Designing a minibinder for a Bacillales thioredoxin

The target is thioredoxin from Bacillales: MLSSTNIHSKLGKGITPESFIEKMRPKYKETLDRYYNLFTWEAHNREAIAPLKQREDIQCSILAGDWCGDVHRNLGPILEVMKEAEIPTEIFIMEEHDDLMEQFLTMGGRSVPKVILTNQEGDVLFSWGPRPAYIQEPMIAFKQLNLDADNPVLDEERQKAYEGIFARYGKNGDYQKLVVYELTNQLLQL

The starting minibinder is: MKITKKDIKTAIKGGLIANRLDFPDSKVSAEKRLKFIAKYAPLVIEVIKANKKEKALNGDDDDDDQ

The two are predicted to dock like this:
Amino acid sequence: MLSSTNIHSKLGKGITPESFIEKMRPKYKETLDRYYNLFTWEAHNREAIAPLKQREDIQCSILAGDWCGDVHRNLGPILEVMKEAEIPTEIFIMEEHDDLMEQFLTMGGRSVPKVILTNQEGDVLFSWGPRPAYIQEPMIAFKQLNLDADNPVLDEERQKAYEGIFARYGKNGDYQKLVVYELTNQLLQL
Amino acid sequence: MKITKKDIKTAIKGGLIANRLDFPDSKVSAEKRLKFIAKYAPLVIEVIKANKKEKALNGDDDDDDQ
């Protein structure tokens, strides 16, 4: 996946997070706002991020689409981490940036949000997404079944994986601490 | 809320997966992996507890997205 590992040609060609959210279709923006309003900091996580404010050599690119339920759920926590760390962040609408999306597939799929951290040269330091590991596990299990495209149970098994994902997400944003912890852990290793 | 042995295994598995989802095999030491899991798994347990409490209070949801 990361064999090419440089996205310098894309840097600066995204849009701001504020512009992305402002331009979202209203029903999707309402859903994003609902989850974003549930966000709270765990006390020690916020303190742990503070030293990253001294870094001026990294930036964040996020592949997203306004229709995506994982974007609605996870974009807020992602942006709050980047904001707290003072990491410049831009969003790439995935339908407008096929070249970038193809470099960051998740188990062969075009899954968003995809968070990409780079140095000033555009070298990819890590990527994350679309979901915290606990949330993603049902999809991993589905992919491990390795069903052929024409297998008659494929659609049923895929649906079961998504039902597992939604059940793990819940309705009250409790999963958001996993997003913060996973991103913070990766950032602190840079 | 009651936490089962399956829930604990799920939380630990989540921590193992979290180190690999978007990078090739990590160069992270076994010590760092264990420290990550030791902090990650309790967070997963909190999420599981919260979701179980939510279901007990609300019954079936009428979730409109997805």
């Amino acid at each position: 996946m990361l064999s090419s590992t440089n996205i310098h040609s894309k840097l600066g060609k995204g849009i701001t997070p504020e512009s992305f959210i402002e331009k979202m279709r209203p029903k999707y923006k309402e859903t994003l706002d609902r989850y974003y309003n549930l966000f709270t900091w765990e006390a020690h996580n916020r303190e742990a991020i503070a030293p990253l404010k001294q870094r001026e050599d990294i930036q964040c690119s996020i592949l997203a689409g306004d229709w995506c339920g994982d974007v609605h759920r996870n974009l807020g926590p992602i942006l709050e981490v980047m904001k707290e760390a003072e990491i410049p962040t831009e969003i790439f609408i995935m339908e407008e940036h096929d070249d970038l999306m193809e470099q960051f597939l998740t188990m062969g799929g075009r899954s968003v949000p995809k968070v990409i951290l780079t140095n000033q040269e555009g070298d990819v330091l890590f990527s994350w997404g679309p979901r915290p590991a606990y949330i993603q596990e049902p999809m991993i299990a589905f992919k491990q079944l390795n069903l052929d495209a024409d297998n008659p149970v494929l659609d049923e098994e895929r649906q079961k994986a998504y039902e597992g994902i939604f059940a793990r997400y819940g309705k009250n944003g409790d999963y958001q601490k996993l997003v913060v912890y996973e991103l913070t852990n990766q950032l602190l290793q840079l | 809320m009651k936490i089962t042995k399956k829930d604990i295994k799920t939380a630990i598995k989540g921590g193992l997966i979290a180190n690999r989802l978007d990078f090739p095999d990590s160069k992270v030491s076994a010590e760092k992996r264990l420290k990550f899991i030791a902090k990650y798994a309790p967070l997963v347990i909190e999420v599981i507890k919260a979701n179980k409490k939510e279901k007990a209070l609300n019954g079936d949801d009428d979730d409109d997205d997805q």

Every structure and every effect on binding described here is computed, not measured.

The first trial changes the binder's Y to N at position 40 and D to E at position 65. The complex is predicted to be far less tight than with the starting design. Y40, on the binder's second helix, lies against the target's L178, Y181 and E182, and hydrogen bonds to E182 and the backbone of Y134. The variant has no reliable placement on the target, so its contacts cannot be read. Since D65 in the binder's tail has no lasting contact, losing the large aromatic ring is the likelier cause, though the mutations are not tested separately.

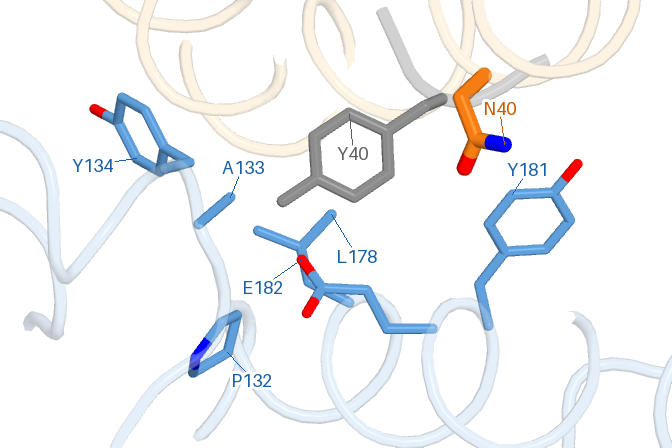
Y to N at position 40, overlaid on the earlier pose near the target's Y134, L178, Y181 and E182, with the old side chain gray, the new one orange and target residues blue. Only one of the repeated predictions is pictured each time, with dashes for its possible hydrogen bonds; the text follows the consensus of the predictions, so the two can differ.

The next trial makes L to W at position 21 and D to N at position 63. Interaction with the target is predicted to be favored. On the binder's first helix, L21 touches the target's A133. Tryptophan keeps that contact, reaches Q136, and hydrogen bonds through its backbone to Q186, while the binder's E54 picks up the target's G170. Position 63 stays out of the interface, so the broad ring covering more surface is a plausible but unisolated explanation. Both mutations carry forward into the best design so far.

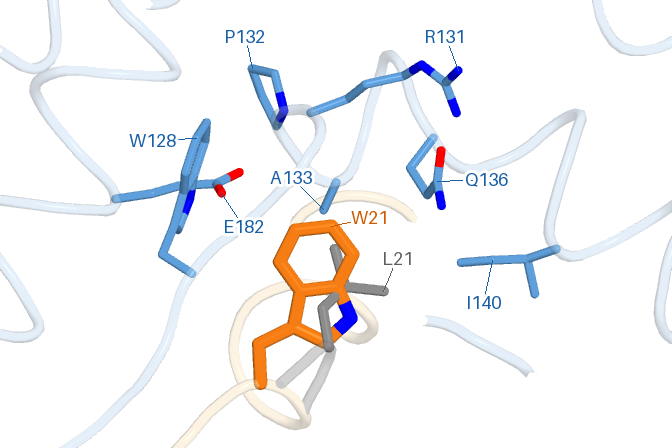
L to W at position 21, with the target's P132, A133 and Q136.

Then come I to K at position 48 and D to Q at position 64. Against the best design so far, this pair loses heavily on predicted binding. Lysine still meets the target's Y134, but puts a charge where isoleucine offered a purely nonpolar surface. In the tail, D64's salt bridge with the target's K171 fades to a glancing touch. The binder's Y40 gains contact with Y134, but its T10 leaves that residue and its K13 leaves the target's E137. Either mutation could be responsible.

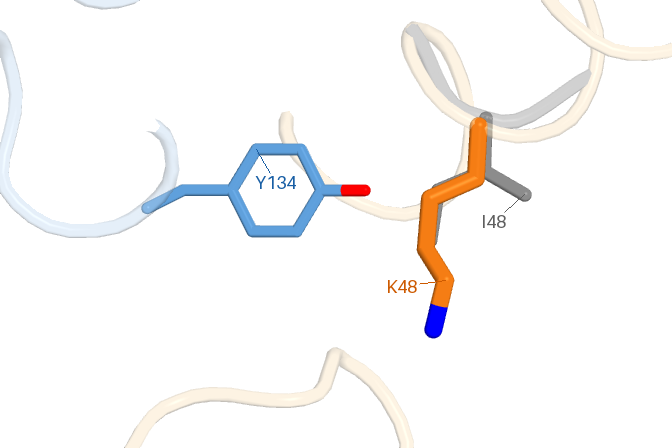
I to K at position 48, beside the target's Y134.

The following trial changes V to L at position 44. This variant is expected to bind much less avidly than the best design so far. Valine, on the second helix, sits against the target's Y134 and L178, while leucine keeps only Y134. The first helix suffers too, as T10 loses the target's Y134 and I17 loses A133 and I140. A new salt bridge from the binder's D65 to the target's R73 does not compensate. The site seems too snug for a longer side chain, even an equally greasy one.

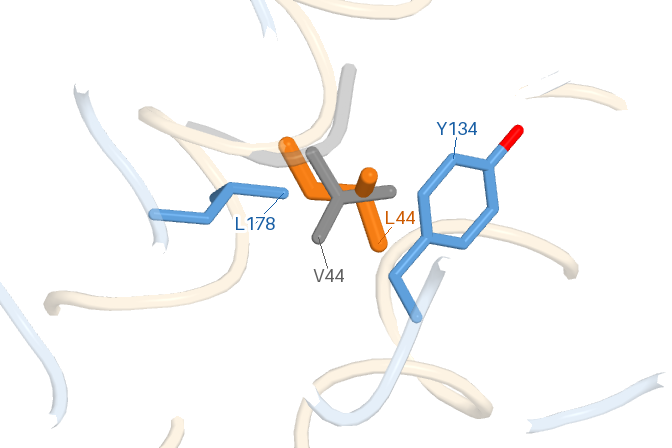
V to L at position 44, with the target's Y134 and L178.

With K to N at position 32 and E to K at position 54, the binder's predicted hold loosens sharply. K32 only grazes the target's Q189, and asparagine loses even that. E54, late in the second helix, rests on the target's loop at G170 and K171 and hydrogen bonds to the K171 backbone. Lysine shifts to N172 and loses that bond, and the salt bridge between the binder's K13 and the target's E137 also goes. A positive charge may be unwelcome beside K171, although the mutation at 32 could contribute.

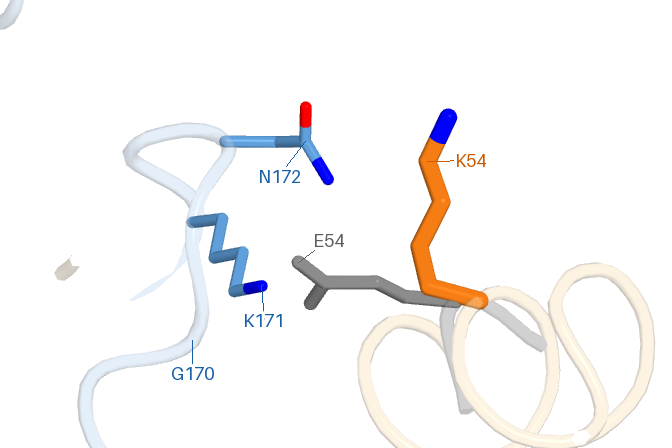
E to K at position 54, with the target's G170, K171 and N172.

Next is K to P at position 39. The modelled complex is much less tight than with the best design so far. Both residues touch the target's Y181, and the only contact lost is the bond from the binder's W21 backbone to the target's Q186, which hardly explains so large a drop. Proline lacks the backbone hydrogen a helix needs, so it may distort the second helix right beside Y40.

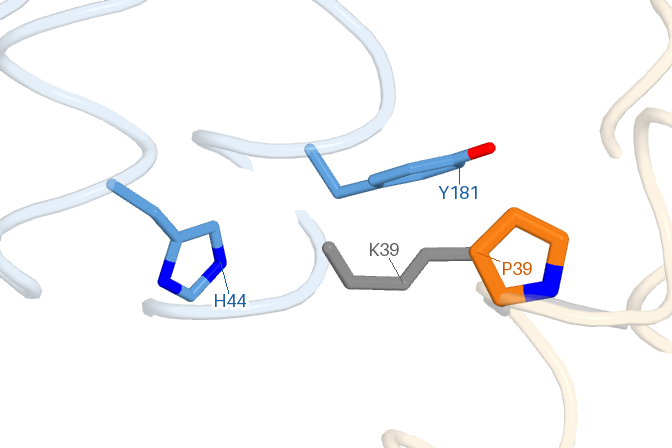
K to P at position 39, with the target's H44 and Y181.

Under A to R at position 50, predicted interaction with the target is essentially unaffected. Alanine touches the target's D174. Arginine adds a salt bridge to it and reaches N172, which the binder's N51 now hydrogen bonds as well. However, the binder's E46 loses its salt bridge to the target's K177, and V47 slips off Y175 and K177. Gains and losses appear to cancel, and alanine stays.

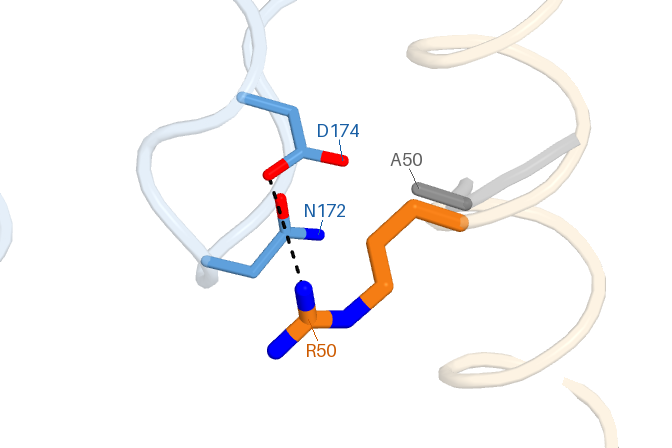
A to R at position 50, with the target's N172 and D174.

Another trial pairs A to V at position 18 with E to L at position 54. Against the best design so far, it is predicted to lose by a wide margin. No dependable binding arrangement emerges, so only the old contacts offer clues. A18, on the first helix, sits against the target's E182, where a branched valine may not fit. Leucine cannot make the side-chain hydrogen bond that glutamate offers the target's K171 backbone. The blame cannot be divided between them.

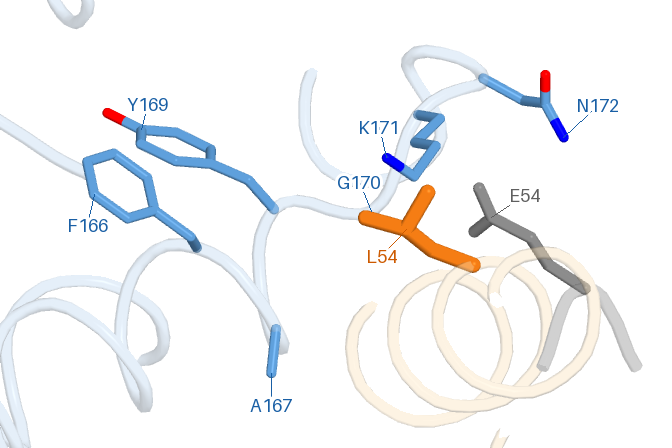
E to L at position 54, overlaid on the earlier pose near the target's G170, K171 and N172.

The next mutation is D to A at position 22. This variant is predicted to bind more avidly than the best design so far. At the end of the first helix, aspartate touches and hydrogen bonds to the target's Q186. Alanine gives that up, its backbone bonds to Q189 instead, and the binder's L43 gains contact with the target's L178. Alanine suits a helix better than aspartate, and shedding a negative charge in the vicinity of the target's E182 may also help the binder settle. The mutation is kept, making this the best design so far.

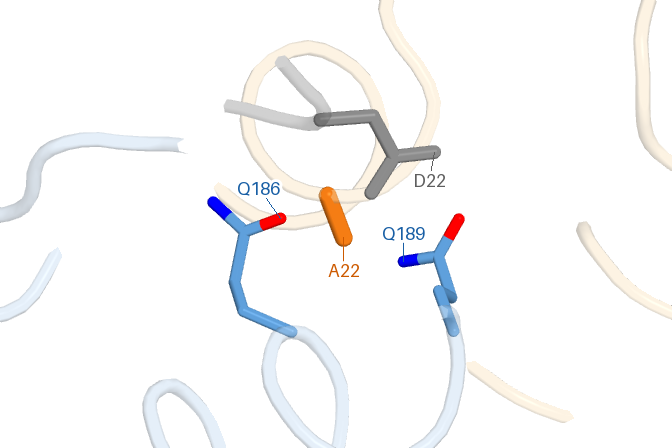
D to A at position 22, with the old binder overlaid on the new pose near the target's Q186 and Q189.

With F to Y at position 23 and K to R at position 39, the predicted hold is about unchanged. In the loop after the first helix, tyrosine keeps phenylalanine's contact with the target's Q189 and adds a hydrogen bond to N185. Arginine lies against the target's Y181 as lysine does, suggesting that either long, helix-friendly side chain will serve. The tail's D62 stops resting against the target's K171. Neither mutation is adopted.

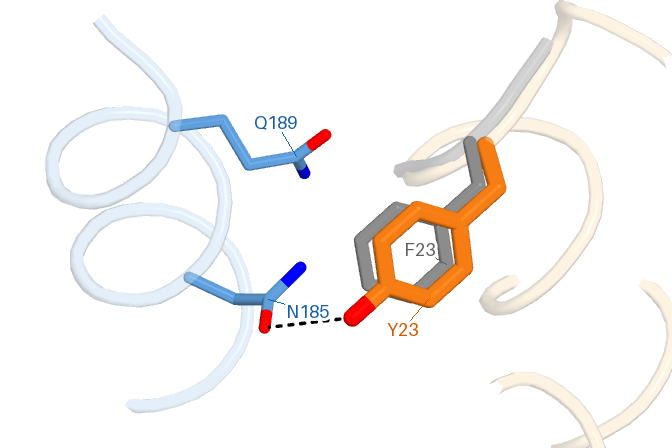
F to Y at position 23, with the target's N185 and Q189.

F to Y at position 23 is then tried alone. The complex is predicted to be about as tight as with the best design so far. The ring again touches the target's Q189 and its hydroxyl bonds to N185. That bond may merely replace ones both groups would make with water, and phenylalanine remains.

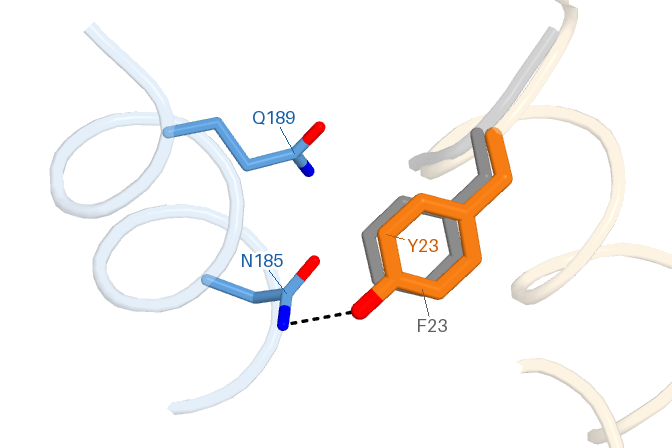
F to Y at position 23 alone, beside the target's N185 and Q189.

Under K to R at position 55, the computed interaction is more or less unaffected. Lysine, near the end of the second helix, has no persistent target contact, and arginine only brushes the target's A167. The binder's D62 again slips from the target's K171, at no evident cost. The mutation is dropped.

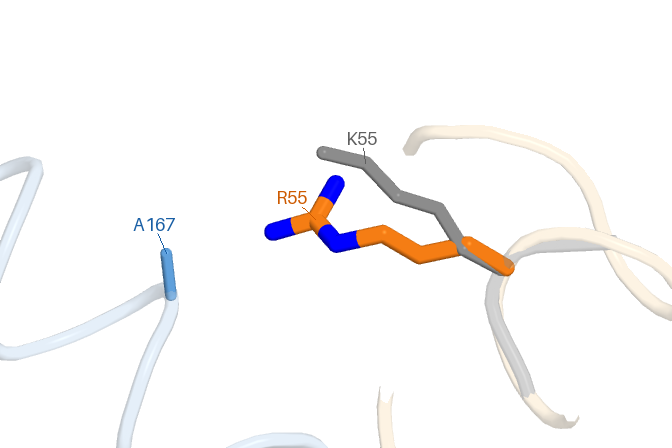
K to R at position 55, near the target's A167.

The next trial combines F to Y at position 23 with L to A at position 57. Against the best design so far, it is expected to tie. Tyrosine repeats its contacts with the target's N185 and Q189, and neither residue at 57 engages the target, so trimming this end of the second helix seems harmless. Neither mutation carries forward.

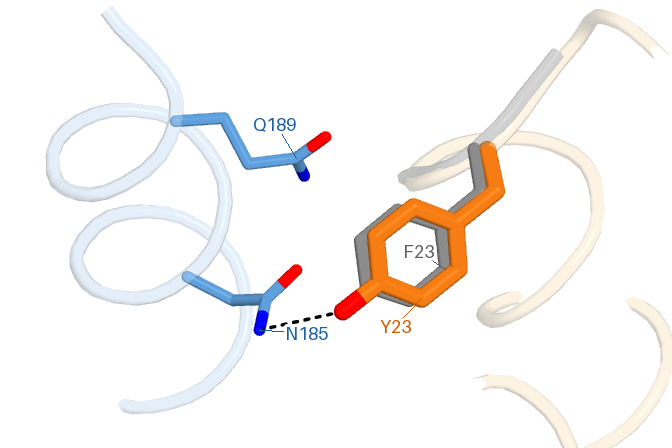
F to Y at position 23, with the target's N185 and Q189.

Changing D to E at position 60 gives a variant predicted to bind about as well as the best design so far. The charge is the same and neither side chain settles on the target from this spot in the tail. Aspartate stays.

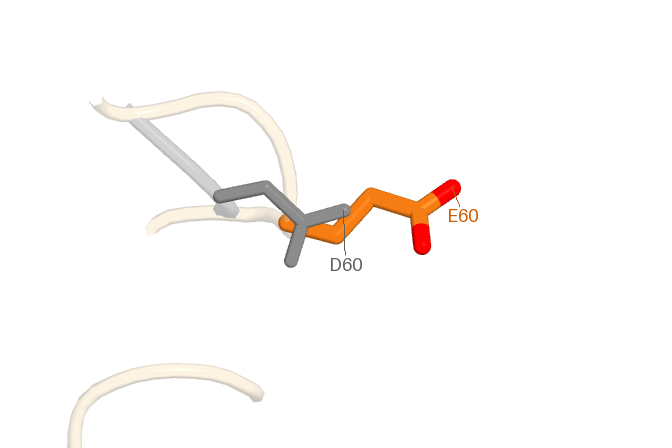
D to E at position 60, with no target residue close enough to draw.

With F to Y at position 23 and E to D at position 54, the modelled hold is roughly unchanged. Tyrosine bonds to the target's N185 as before. The shorter aspartate loses glutamate's bond to the target's K171 backbone and only skims K171 and N172, so that particular bond looks dispensable. The pair is not kept.

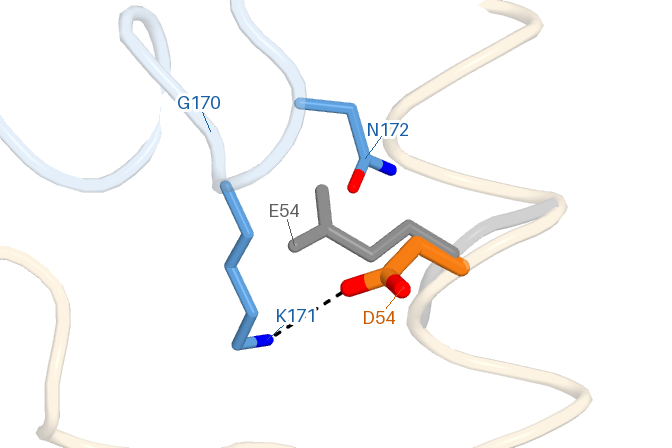
E to D at position 54, with the target's G170, K171 and N172.

Then comes K to R at position 49. The complex is expected to be about as tight as with the best design so far. Although this position is on the second helix, neither side chain holds a contact with the target, and the charge is preserved. Lysine stays.

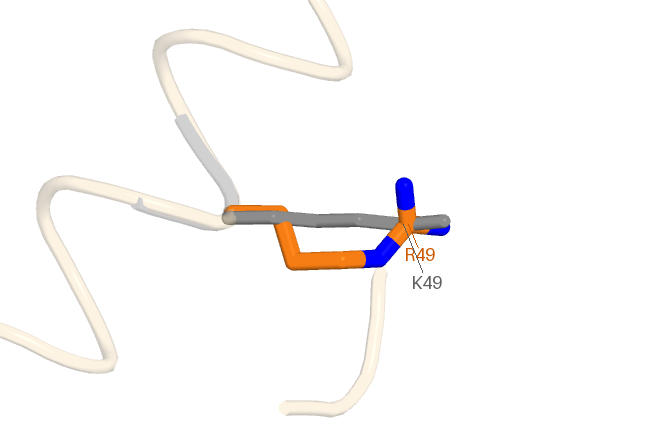
K to R at position 49, with no target residue close enough to draw.

Under E to D at position 54 alone, the predicted interaction is again about the same. This time aspartate hydrogen bonds to the target's N172 in place of the K171 backbone. Since the variants carrying lysine or leucine here fare much worse, an acidic side chain may matter more than its exact partner, though both of those carry a second mutation. Glutamate is retained.

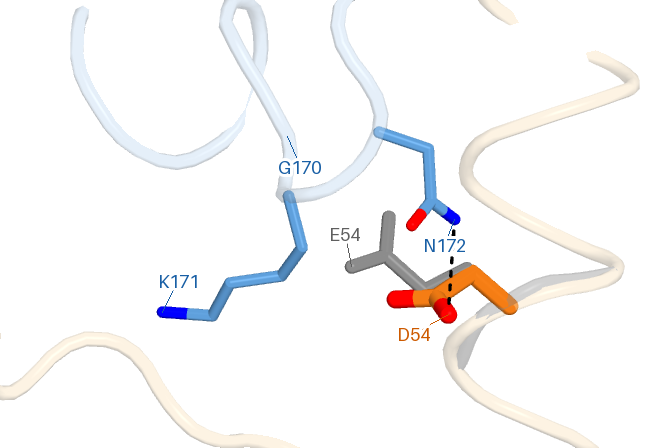
E to D at position 54 alone, beside the target's G170, K171 and N172.

The trial after that makes I to V at position 17 and P to K at position 24. Against the best design so far, it loses on computed binding. I17, on the first helix, spans the target's A133, E137 and I140, and the shorter valine no longer reaches I140. The binder's G14 backbone gains a bond to the target's E137, but K13 loses its salt bridge there. Position 24 has no lasting target contact either way, though removing proline could loosen its loop, so the lost nonpolar contact is only a probable cause. Both mutations are discarded.

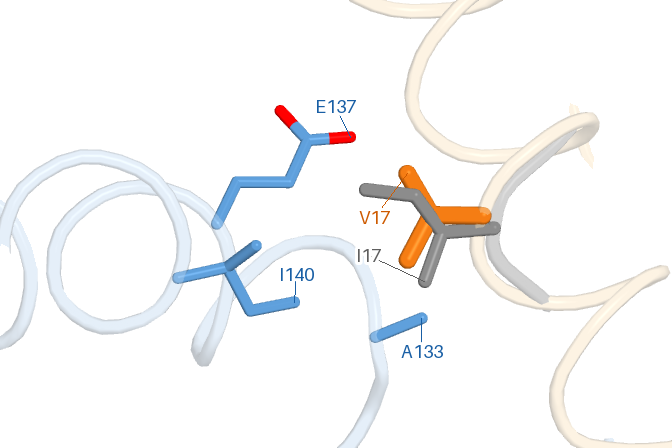
I to V at position 17, with the target's A133, E137 and I140.

The best design overall carries L to W at position 21, D to A at position 22 and D to N at position 63. It has a confidently modelled interface and is predicted to bind better than the start: MKITKKDIKTAIKGGLIANRWAFPDSKVSAEKRLKFIAKYAPLVIEVIKANKKEKALNGDDDNDDQ

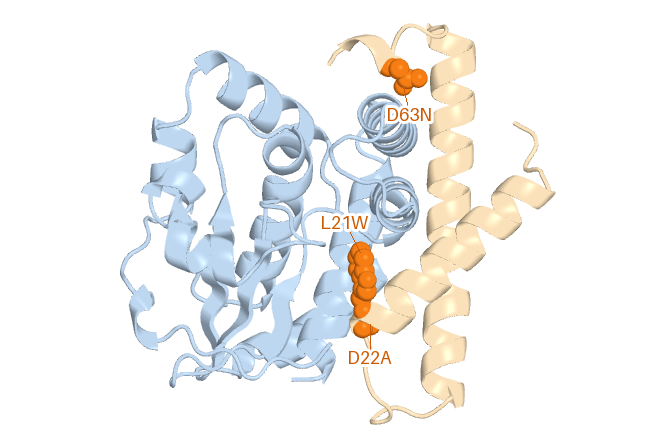
The whole final complex, with the target pale blue, the binder pale orange and the side chains that differ from the start as orange spheres.

The predictions favor a binder that fits nonpolar side chains closely around the target's Y134, L178 and Y181. On the binder's second helix, that means a tyrosine at 40 that both covers surface and hydrogen bonds, a compact valine at 44, and hydrophobic support from F36, L43, V47 and I48. On the first helix, they favor isoleucine at 17 to reach the target's I140, a large tryptophan at 21 over P132, A133 and Q136, and alanine rather than aspartate at 22. At the edges, the favored design keeps K13 paired with the target's E137, N51 bonded to the backbone of A167 and R168, and an acid at 54 beside the K171 loop.

They disfavor extra length at 44 and proline at 39. Less certainly, because these mutations came in pairs, they disfavor shrinking 17 or 40, enlarging 18, charging 48, and putting lysine or leucine at 54. Extra polar contacts from 23 or 50, and conservative swaps at 49, 55 or 60, bring no predicted gain.